Mutating a minibinder against UDP-glucose 4-epimerase

The target was UDP-glucose 4-epimerase from Burkholderiaceae.

Target sequence, possibly a single domain of the protein: MNLSGRVNEGNGNWSVTAKTHEAEGGFICQINVTARNLHGDFTHEFKDSHIFIAEQDAVLHGLREGMIWIDLEISRTIRV

Starting minibinder: MSKKEKQIEELKKEALEIAEEHIEMAEEVLKSGILKKYGIKKVEFKTPLARLIIYRSGEVYGDIDLTEEYNKILN

Structure prediction before any mutation:
């Protein structure tokens, strides 16, 4: 692993971590998402398919993808 | 939806908005090249609700703490 990024909600409601890996032609990002909602706790780990030339772009992308998942989980919790 | 439930929902949305702002700020800072140009290893943005650290390497760490705001609603 080369670089890491993280955005954390300090009350334990969610966090997203992005870690880069070298791949042919660039860098990919492995994303770890944790969240807590009305149905319980969940953790998801996945790799995004995009390959980035700049490693920092992989980190930023991973954080954004993780936040998409978090937003969806939060939306499921608050939708009537 | 109760008043407390609506307030909690708004806090959760605020945390998501802060997180999005952190990612946008990190992108802006890193793409500007200012950290590399001036030899700055990291920059920190801190407010009462959140902290963001951006490293010249491209590593990014954001922490959002709304504990006091939640306690005001729940207690």
């Amino acid at each position: 692993m080369n670089l890491s990024g993280r955005v954390n909600e300090g009350n334990g409601n969610w966090s997203v971590t992005a870690k880069t890996h070298e791949a042919e032609g660039g860098f990919i990002c492995q994303i770890n998402v944790t969240a807590r909602n009305l149905h319980g706790d969940f953790t998801h780990e996945f790799k995004d398919s995009h390959i980035f030339i700049a490693e920092q772009d992989a980190v930023l992308h991973g954080l954004r993808e993780g936040m998409i998942w978090i937003d969806l989980e939060i939306s499921r919790t608050i939708r009537v | 939806m109760s008043k407390k439930e609506k307030q909690i929902e708004e806090l959760k949305k605020e945390a998501l908005e802060i997180a999005e702002e952190h990612i946008e700020m990190a992108e802006e800072v890193l793409k500007s090249g200012i950290l590399k140009k001036y030899g700055i290893k990291k920059v920190e943005f801190k407010t009462p609700l959140a902290r963001l650290i951006i490293y010249r390497s491209g590593e990014v760490y954001g922490d959002i703490d709304l504990t006091e705001e939640y306690n005001k609603i729940l207690n």

All structures and outcomes described here were predicted computationally, and none has been tested in an experiment.

In round 1, I23Q + S57D + L66F was applied to the starting design, which served as the first reference, and predicted affinity decreased. Binder I23, on the first helix, had rested against target L63 and R64. In the binder's loops, S57 had grazed target L3, and L66 had hydrogen-bonded through its backbone to target N11. The variant could not be placed reliably, so its contacts were unknown. A polar glutamine may have suited the target's leucine poorly, but any of the three mutations could have been responsible.

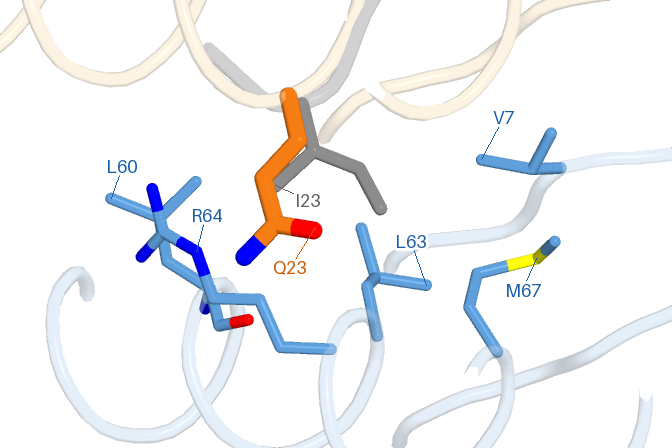
I23Q is overlaid on the reference pose near target L60, L63, R64 and M67, with the old side chain gray, the new one orange and target residues blue. Throughout, dashed lines are the polar contacts of just the one model drawn; some don't hold up in repeat predictions, and the text doesn't count them.

Round 2 tried L16Y + E59H, and computed binding went down. L16, on the binder's first helix, had nestled among target W14, D71 and I74. E59, on its third strand, had touched target L3 and S4 and hydrogen-bonded to the S4 backbone. No dependable arrangement emerged for the variant. Tyrosine may have been too large for the space that leucine filled, although its effect was not separated from that of the histidine.

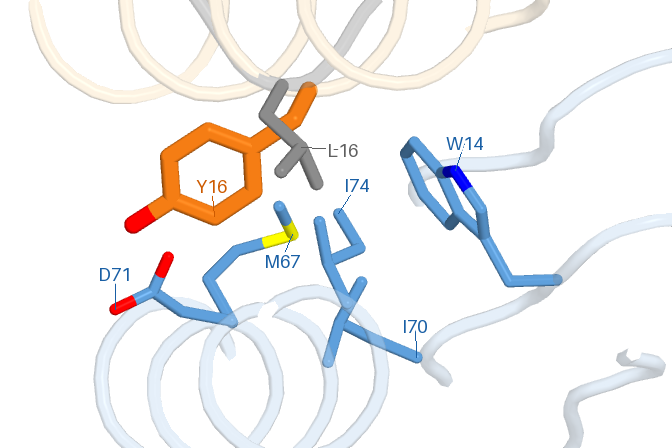
L16Y is shown with target W14, M67, I70, D71 and I74.

A19L + D65I, in round 3, was predicted to be very harmful. The small A19 on the binder's first helix had sat against target W14 and M67, while binder D65, in a loop, had only brushed target N11. The new binding geometry was uncertain. An alanine that already touches large neighbors often has little room to grow, so crowding by leucine was one plausible cause.

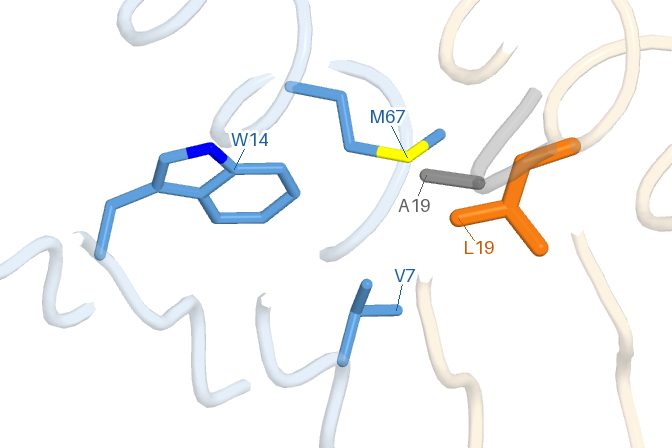
A19L is shown beside target V7, W14 and M67.

Round 4 placed A15S + L30N on the first helix, and the result was expected to be a weaker binder. Binder A15 had made only glancing contact with target E9 and W14, as had binder L30 with target Q56. These light contacts did not explain the loss, and the variant's position was unresolved. Both replacements are more polar and less inclined to form a helix, which may have mattered.

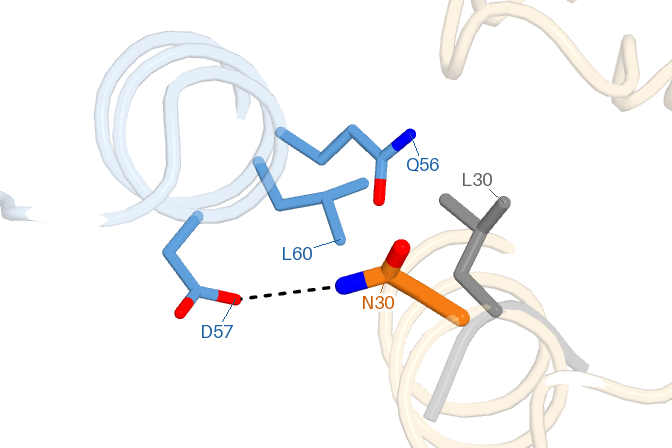
L30N is shown near target Q56, D57 and L60.

With S57F + D63Y in round 5, predicted affinity decreased sharply. D63, on the binder's third strand, had formed a salt bridge with target R6 and a hydrogen bond with target N8, while binder S57 had scarcely reached target L3. The variant had no trustworthy placement. Two aromatic rings may have been hard to accommodate in and near the binder strand that paired with the target.

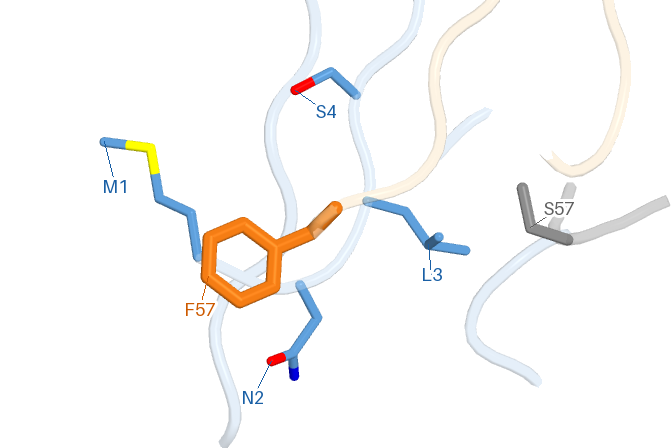
S57F is overlaid on the reference pose beside target M1, N2, L3 and S4.

Round 6 combined A26Q + D63L, and computed binding went down steeply. A26, on the binder's first helix, had lightly touched target L60. A leucine at binder position 63 could not reproduce the polar bonds to target R6 and N8, and glutamine needed more room than alanine. Either could have contributed, but the modelled complex was too uncertain to tell.

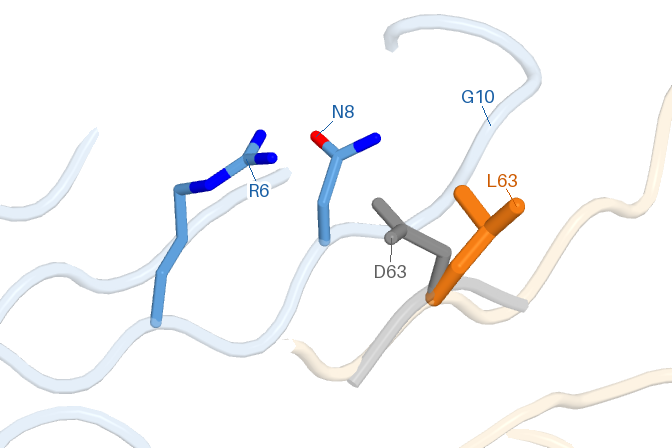
D63L is overlaid on the reference pose with target R6, N8 and G10.

The round 7 variant, L16Y + E27L, was expected to be a much weaker binder. E27, on the binder's first helix, had lain against target L60 and formed a salt bridge with target R64, which leucine cannot do. No reliable new contacts could be read. The drop exceeded that of round 2, which also contained L16Y, suggesting that E27L was more costly than E59H alongside the tyrosine.

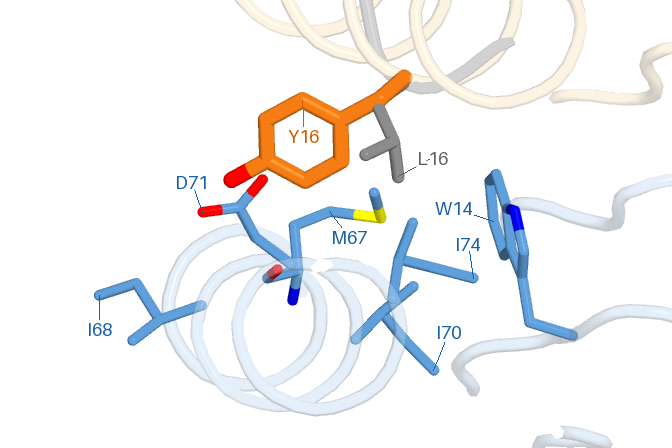
L16Y is overlaid on the reference pose among target W14, M67, I68, I70, D71 and I74.

In round 8, E27K + E59D was predicted to be harmful. Lysine put a positive charge where binder E27 had paired with the positive target R64, and aspartate shortened the binder side chain that had reached target L3 and S4. Charge repulsion and lost reach were both reasonable explanations, though the variant could not be positioned well enough to examine either.

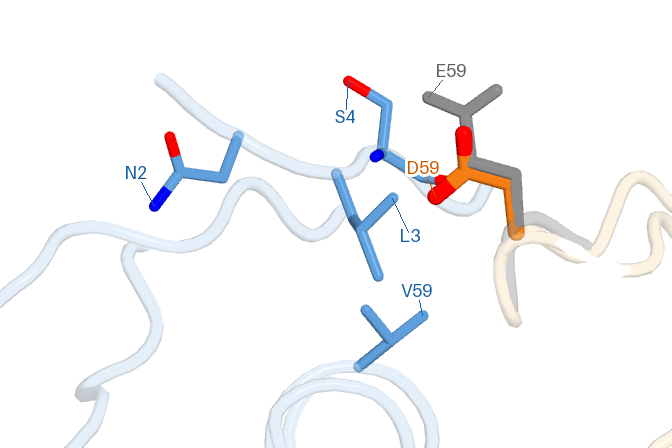
E59D is overlaid on the reference pose near target N2, L3, S4 and V59.

Round 9 introduced Y38K + D63N, and predicted affinity increased. Position 38, on the binder's second helix, had no consistent contact with the target before or after. Binder N63 gave up the salt bridge to target R6 and the hydrogen bond to N8, and only skimmed target N8 and G10. Elsewhere, binder E59 gained a hydrogen bond to target S4. These contacts did not readily explain the gain, but they showed that the R6 salt bridge was dispensable here, so its loss alone was a doubtful explanation for rounds 5 and 6. Both mutations were carried forward in the new reference.

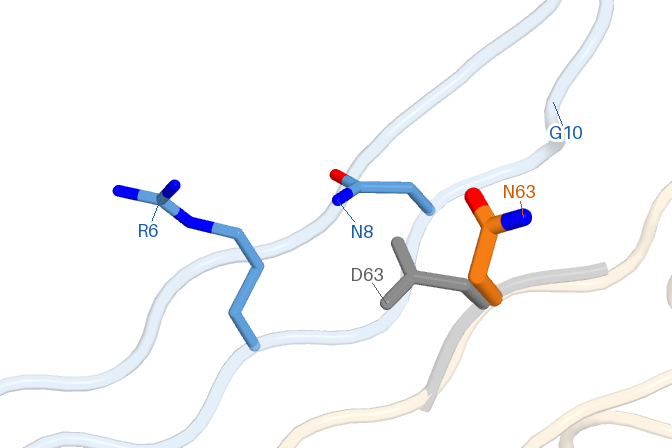
D63N is shown with target R6, N8 and G10.

After V43F + A50G + N63E in round 10, computed binding went up greatly. Positions 43 and 50, on the binder's first and second strands, made no lasting target contact in either form, while E63 settled against target G10. Farther away, binder M1 and E5 gained contact with target L38, and binder E9 with target N37. Binder A19 lost its contact with target W14, as did binder V60 with target L63. The mutations may have adjusted how the binder's fold presented its first helix, but none could be credited alone. This design, with all three, became the reference.

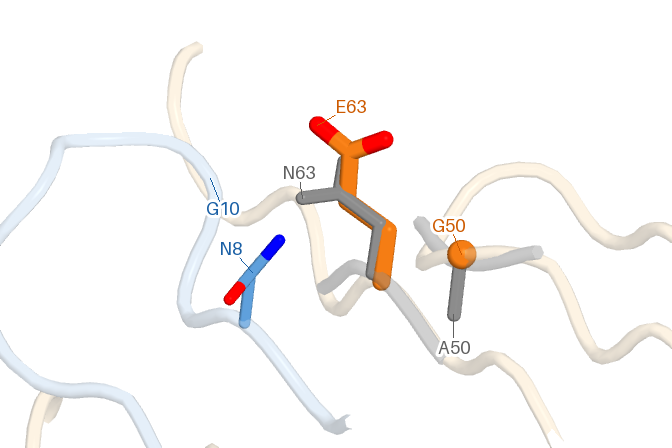
N63E and A50G are shown with target N8 and G10.

Round 11 tested L16S + I64V, and predicted affinity decreased against the new reference. Binder L16 had contacted target W14, M67, I70 and D71. Serine kept the W14 contact and hydrogen-bonded to D71, but no longer reached M67 or I70. On the binder's third strand, V64 preserved the backbone hydrogen bonds to target N8 and G10. Binder E9 lost its hydrogen bond to target T77, and binder E20 came close to the similarly charged target D71. The new polar bond probably did not repay the lost hydrophobic packing.

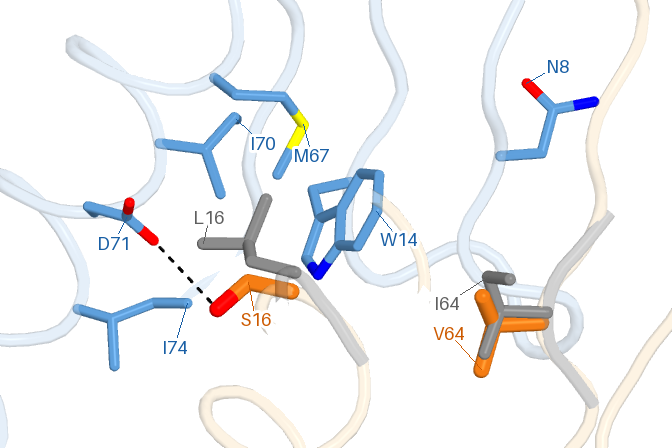
L16S and I64V are shown with target N8, W14, M67, I70, D71 and I74.

K13Q + G62E followed in round 12 and was predicted to be harmful. K13, on the binder's first helix, had formed a salt bridge with target D71, hydrogen-bonded to S75 and lain along I74 and I78. Binder G62, on the third strand, had made backbone hydrogen bonds with target R6 and N8. Neither replacement held a steady contact, and the binder shifted, losing the contacts of its M1 and E5 with target L38. Adding a side chain at the glycine may have disturbed the strand pairing while the helix also lost an anchor.

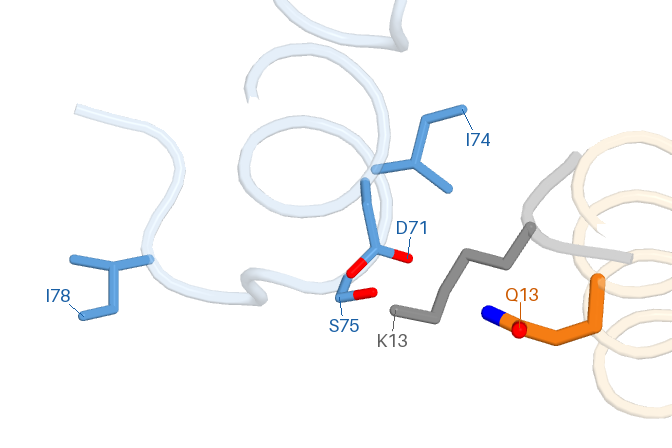
K13Q is shown beside target D71, I74, S75 and I78.

In round 13, K12L + I64V made computed binding go down markedly. K12, on the binder's first helix, had touched target N13 and I74 and hydrogen-bonded with target W14 and the R36 backbone. The variant bound in a different arrangement, with L12 against target R64 and M67, and V64 paired with target S4 and R6 instead of N8 and G10. Since I64V had left the pairing intact in round 11, losing the lysine was the likelier cause of this slippage.

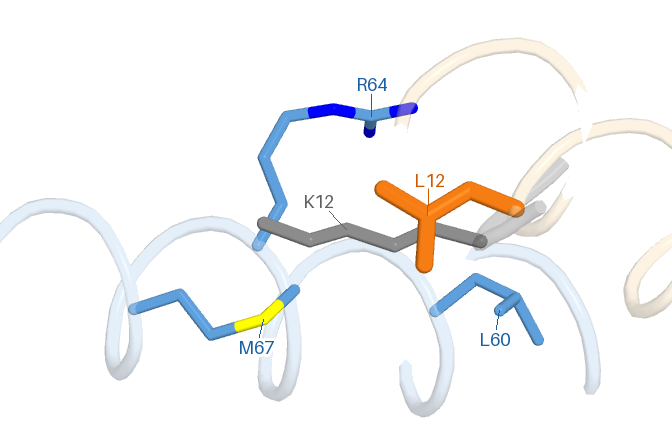
K12L is shown near target L60, R64 and M67, with the old binder overlaid on the new pose.

Round 14 brought E9S + A15H + V60T, giving what was expected to be a far weaker binder. On the first helix, binder E9 had contacted target N37, L38 and I78 and hydrogen-bonded to T77, while binder A15 had sat against target W14. Binder V60, on the third strand, had paired through its backbone with target S4 and R6. The variant's placement was unreliable. Serine may have been too short and histidine too bulky, and the threonine's share was unknown.

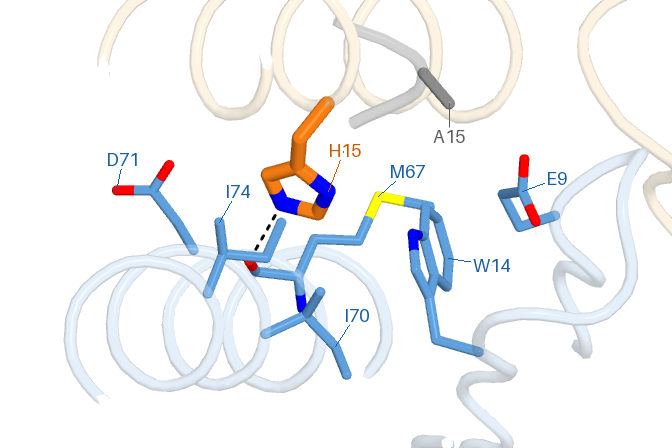
A15H is shown with target E9, W14, M67, I70, D71 and I74.

For K13G + E27D + E59R in round 15, predicted affinity decreased greatly. The binder adopted a different pose, in which G13 kept none of the lysine's contacts. D27 lost target L60 and the R64 salt bridge and merely brushed target M1, while R59 lost target L3 and S4 and only grazed target N2. Altering three separate anchors at once probably left too little to hold the original arrangement.

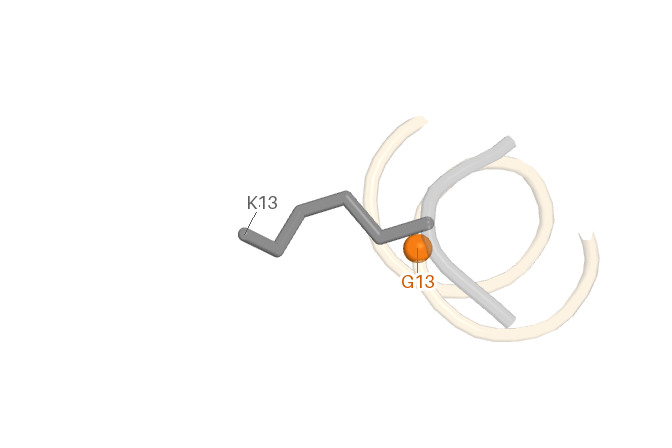
K13G is shown with the old binder overlaid on the new pose and no target residue near enough to draw.

L16M + V60H + I64T, in round 16, was predicted to be severely harmful. The binder again sat differently, and M16 touched target I68 in place of the patch around target W14. Binder H60 and T64 lost the backbone bonds to target S4, R6, N8 and G10. Such bonds do not involve side chains directly, but the hydrophobic valine and isoleucine may have helped hold the strand in position to make them.

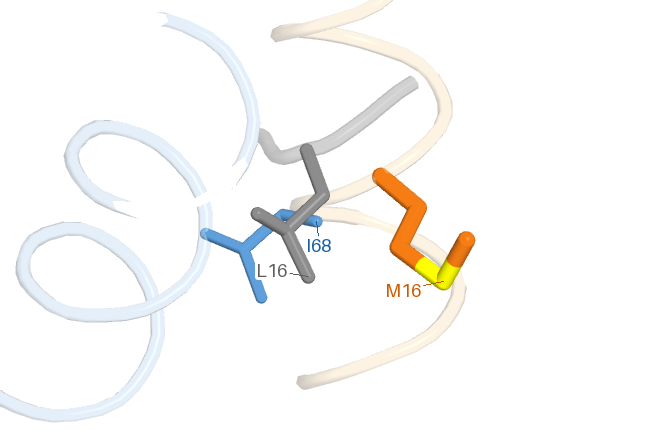
L16M is shown beside target I68, with the old binder overlaid on the new pose.

Round 17 paired L16D + V60Y, and computed binding went down by a wide margin. The prediction did not settle on a credible complex. In the reference geometry, aspartate would have put a negative charge among target W14, M67 and I70 and next to the acidic D71. Tyrosine would have added bulk where the binder's strand met target S4 and R6. Either could have accounted for the loss.

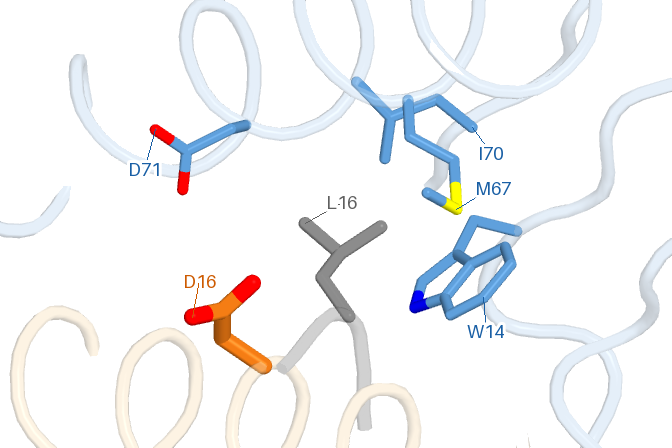
L16D is overlaid on the reference pose among target W14, M67, I70 and D71.

In round 18, K13L + E63N was predicted to be helpful. Binder L13 gave up the salt bridge to target D71 and the hydrogen bond to S75, and lay against target D71, I74 and I78. Binder N63 exchanged the glutamate's contact with target G10 for light touches on target N8, E9 and G10. Binder A19 regained target W14, while binder E9 lost target N37 and binder I23 lost target L63. Leucine plausibly suited the two target isoleucines better than lysine had, an advantage that glutamine and glycine lacked, though its effect was not isolated. Both mutations were kept.

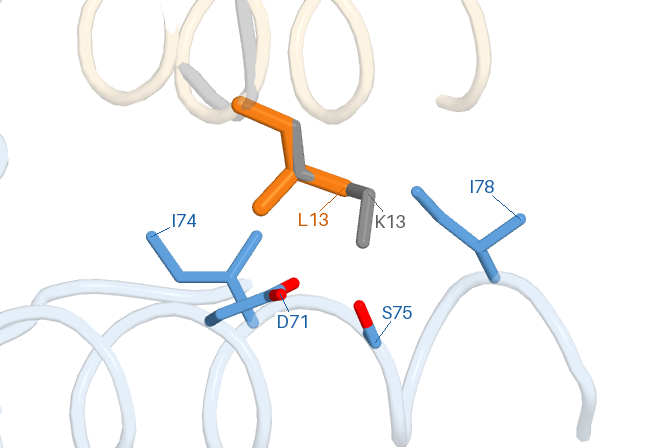
K13L is shown with target D71, I74, S75 and I78.

The best design overall was that of round 18. It differed from the start by K13L + Y38K + V43F + A50G + D63N, had a confidently predicted interface and was expected to be a much stronger binder.

Final sequence: MSKKEKQIEELKLEALEIAEEHIEMAEEVLKSGILKKKGIKKFEFKTPLGRLIIYRSGEVYGNIDLTEEYNKILN

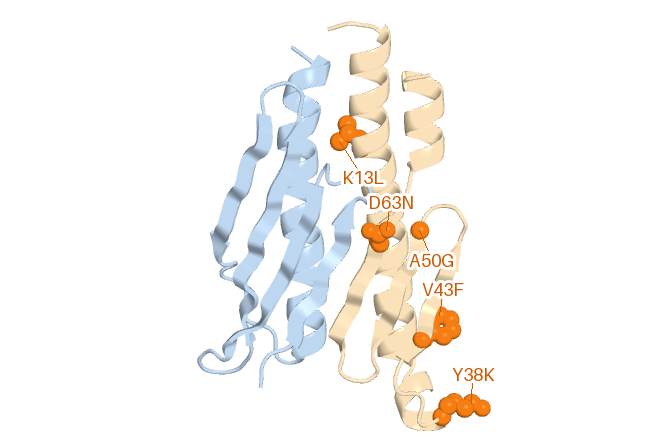
The whole final complex is shown with the target pale blue, the binder pale orange and the side chains that differ from the start as orange spheres.

The predictions favored a binder that held this target with both a helix and a strand. On the helix, they favored leucine at 13 against target I74 and I78, and leucine at 16 against target W14, M67 and I70. The best design also kept small alanines at 15 and 19 beside target W14, and I23 against target R64 and M67. Polar binder residues flanked this patch, with E9 bonding to target T77, K12 to the backbone of target R36, and E27 to target R64.

On the strand, the predictions favored binder V60, G62 and I64 pairing with the target backbone from S4 to G10, and binder E59 reaching target S4. Position 63 accommodated asparagine or glutamate and needed no salt bridge. Binder K38, F43 and G50 accompanied predicted gains without steady target contact, so positions outside the interface deserved attention too. Disfavored designs included those with polar or aromatic residues at 16, larger ones at 15, 19, 60 or 62, leucine or tyrosine at 63, or replacements for K12 or E27. Because every round combined mutations, these preferences for individual positions remained inferences.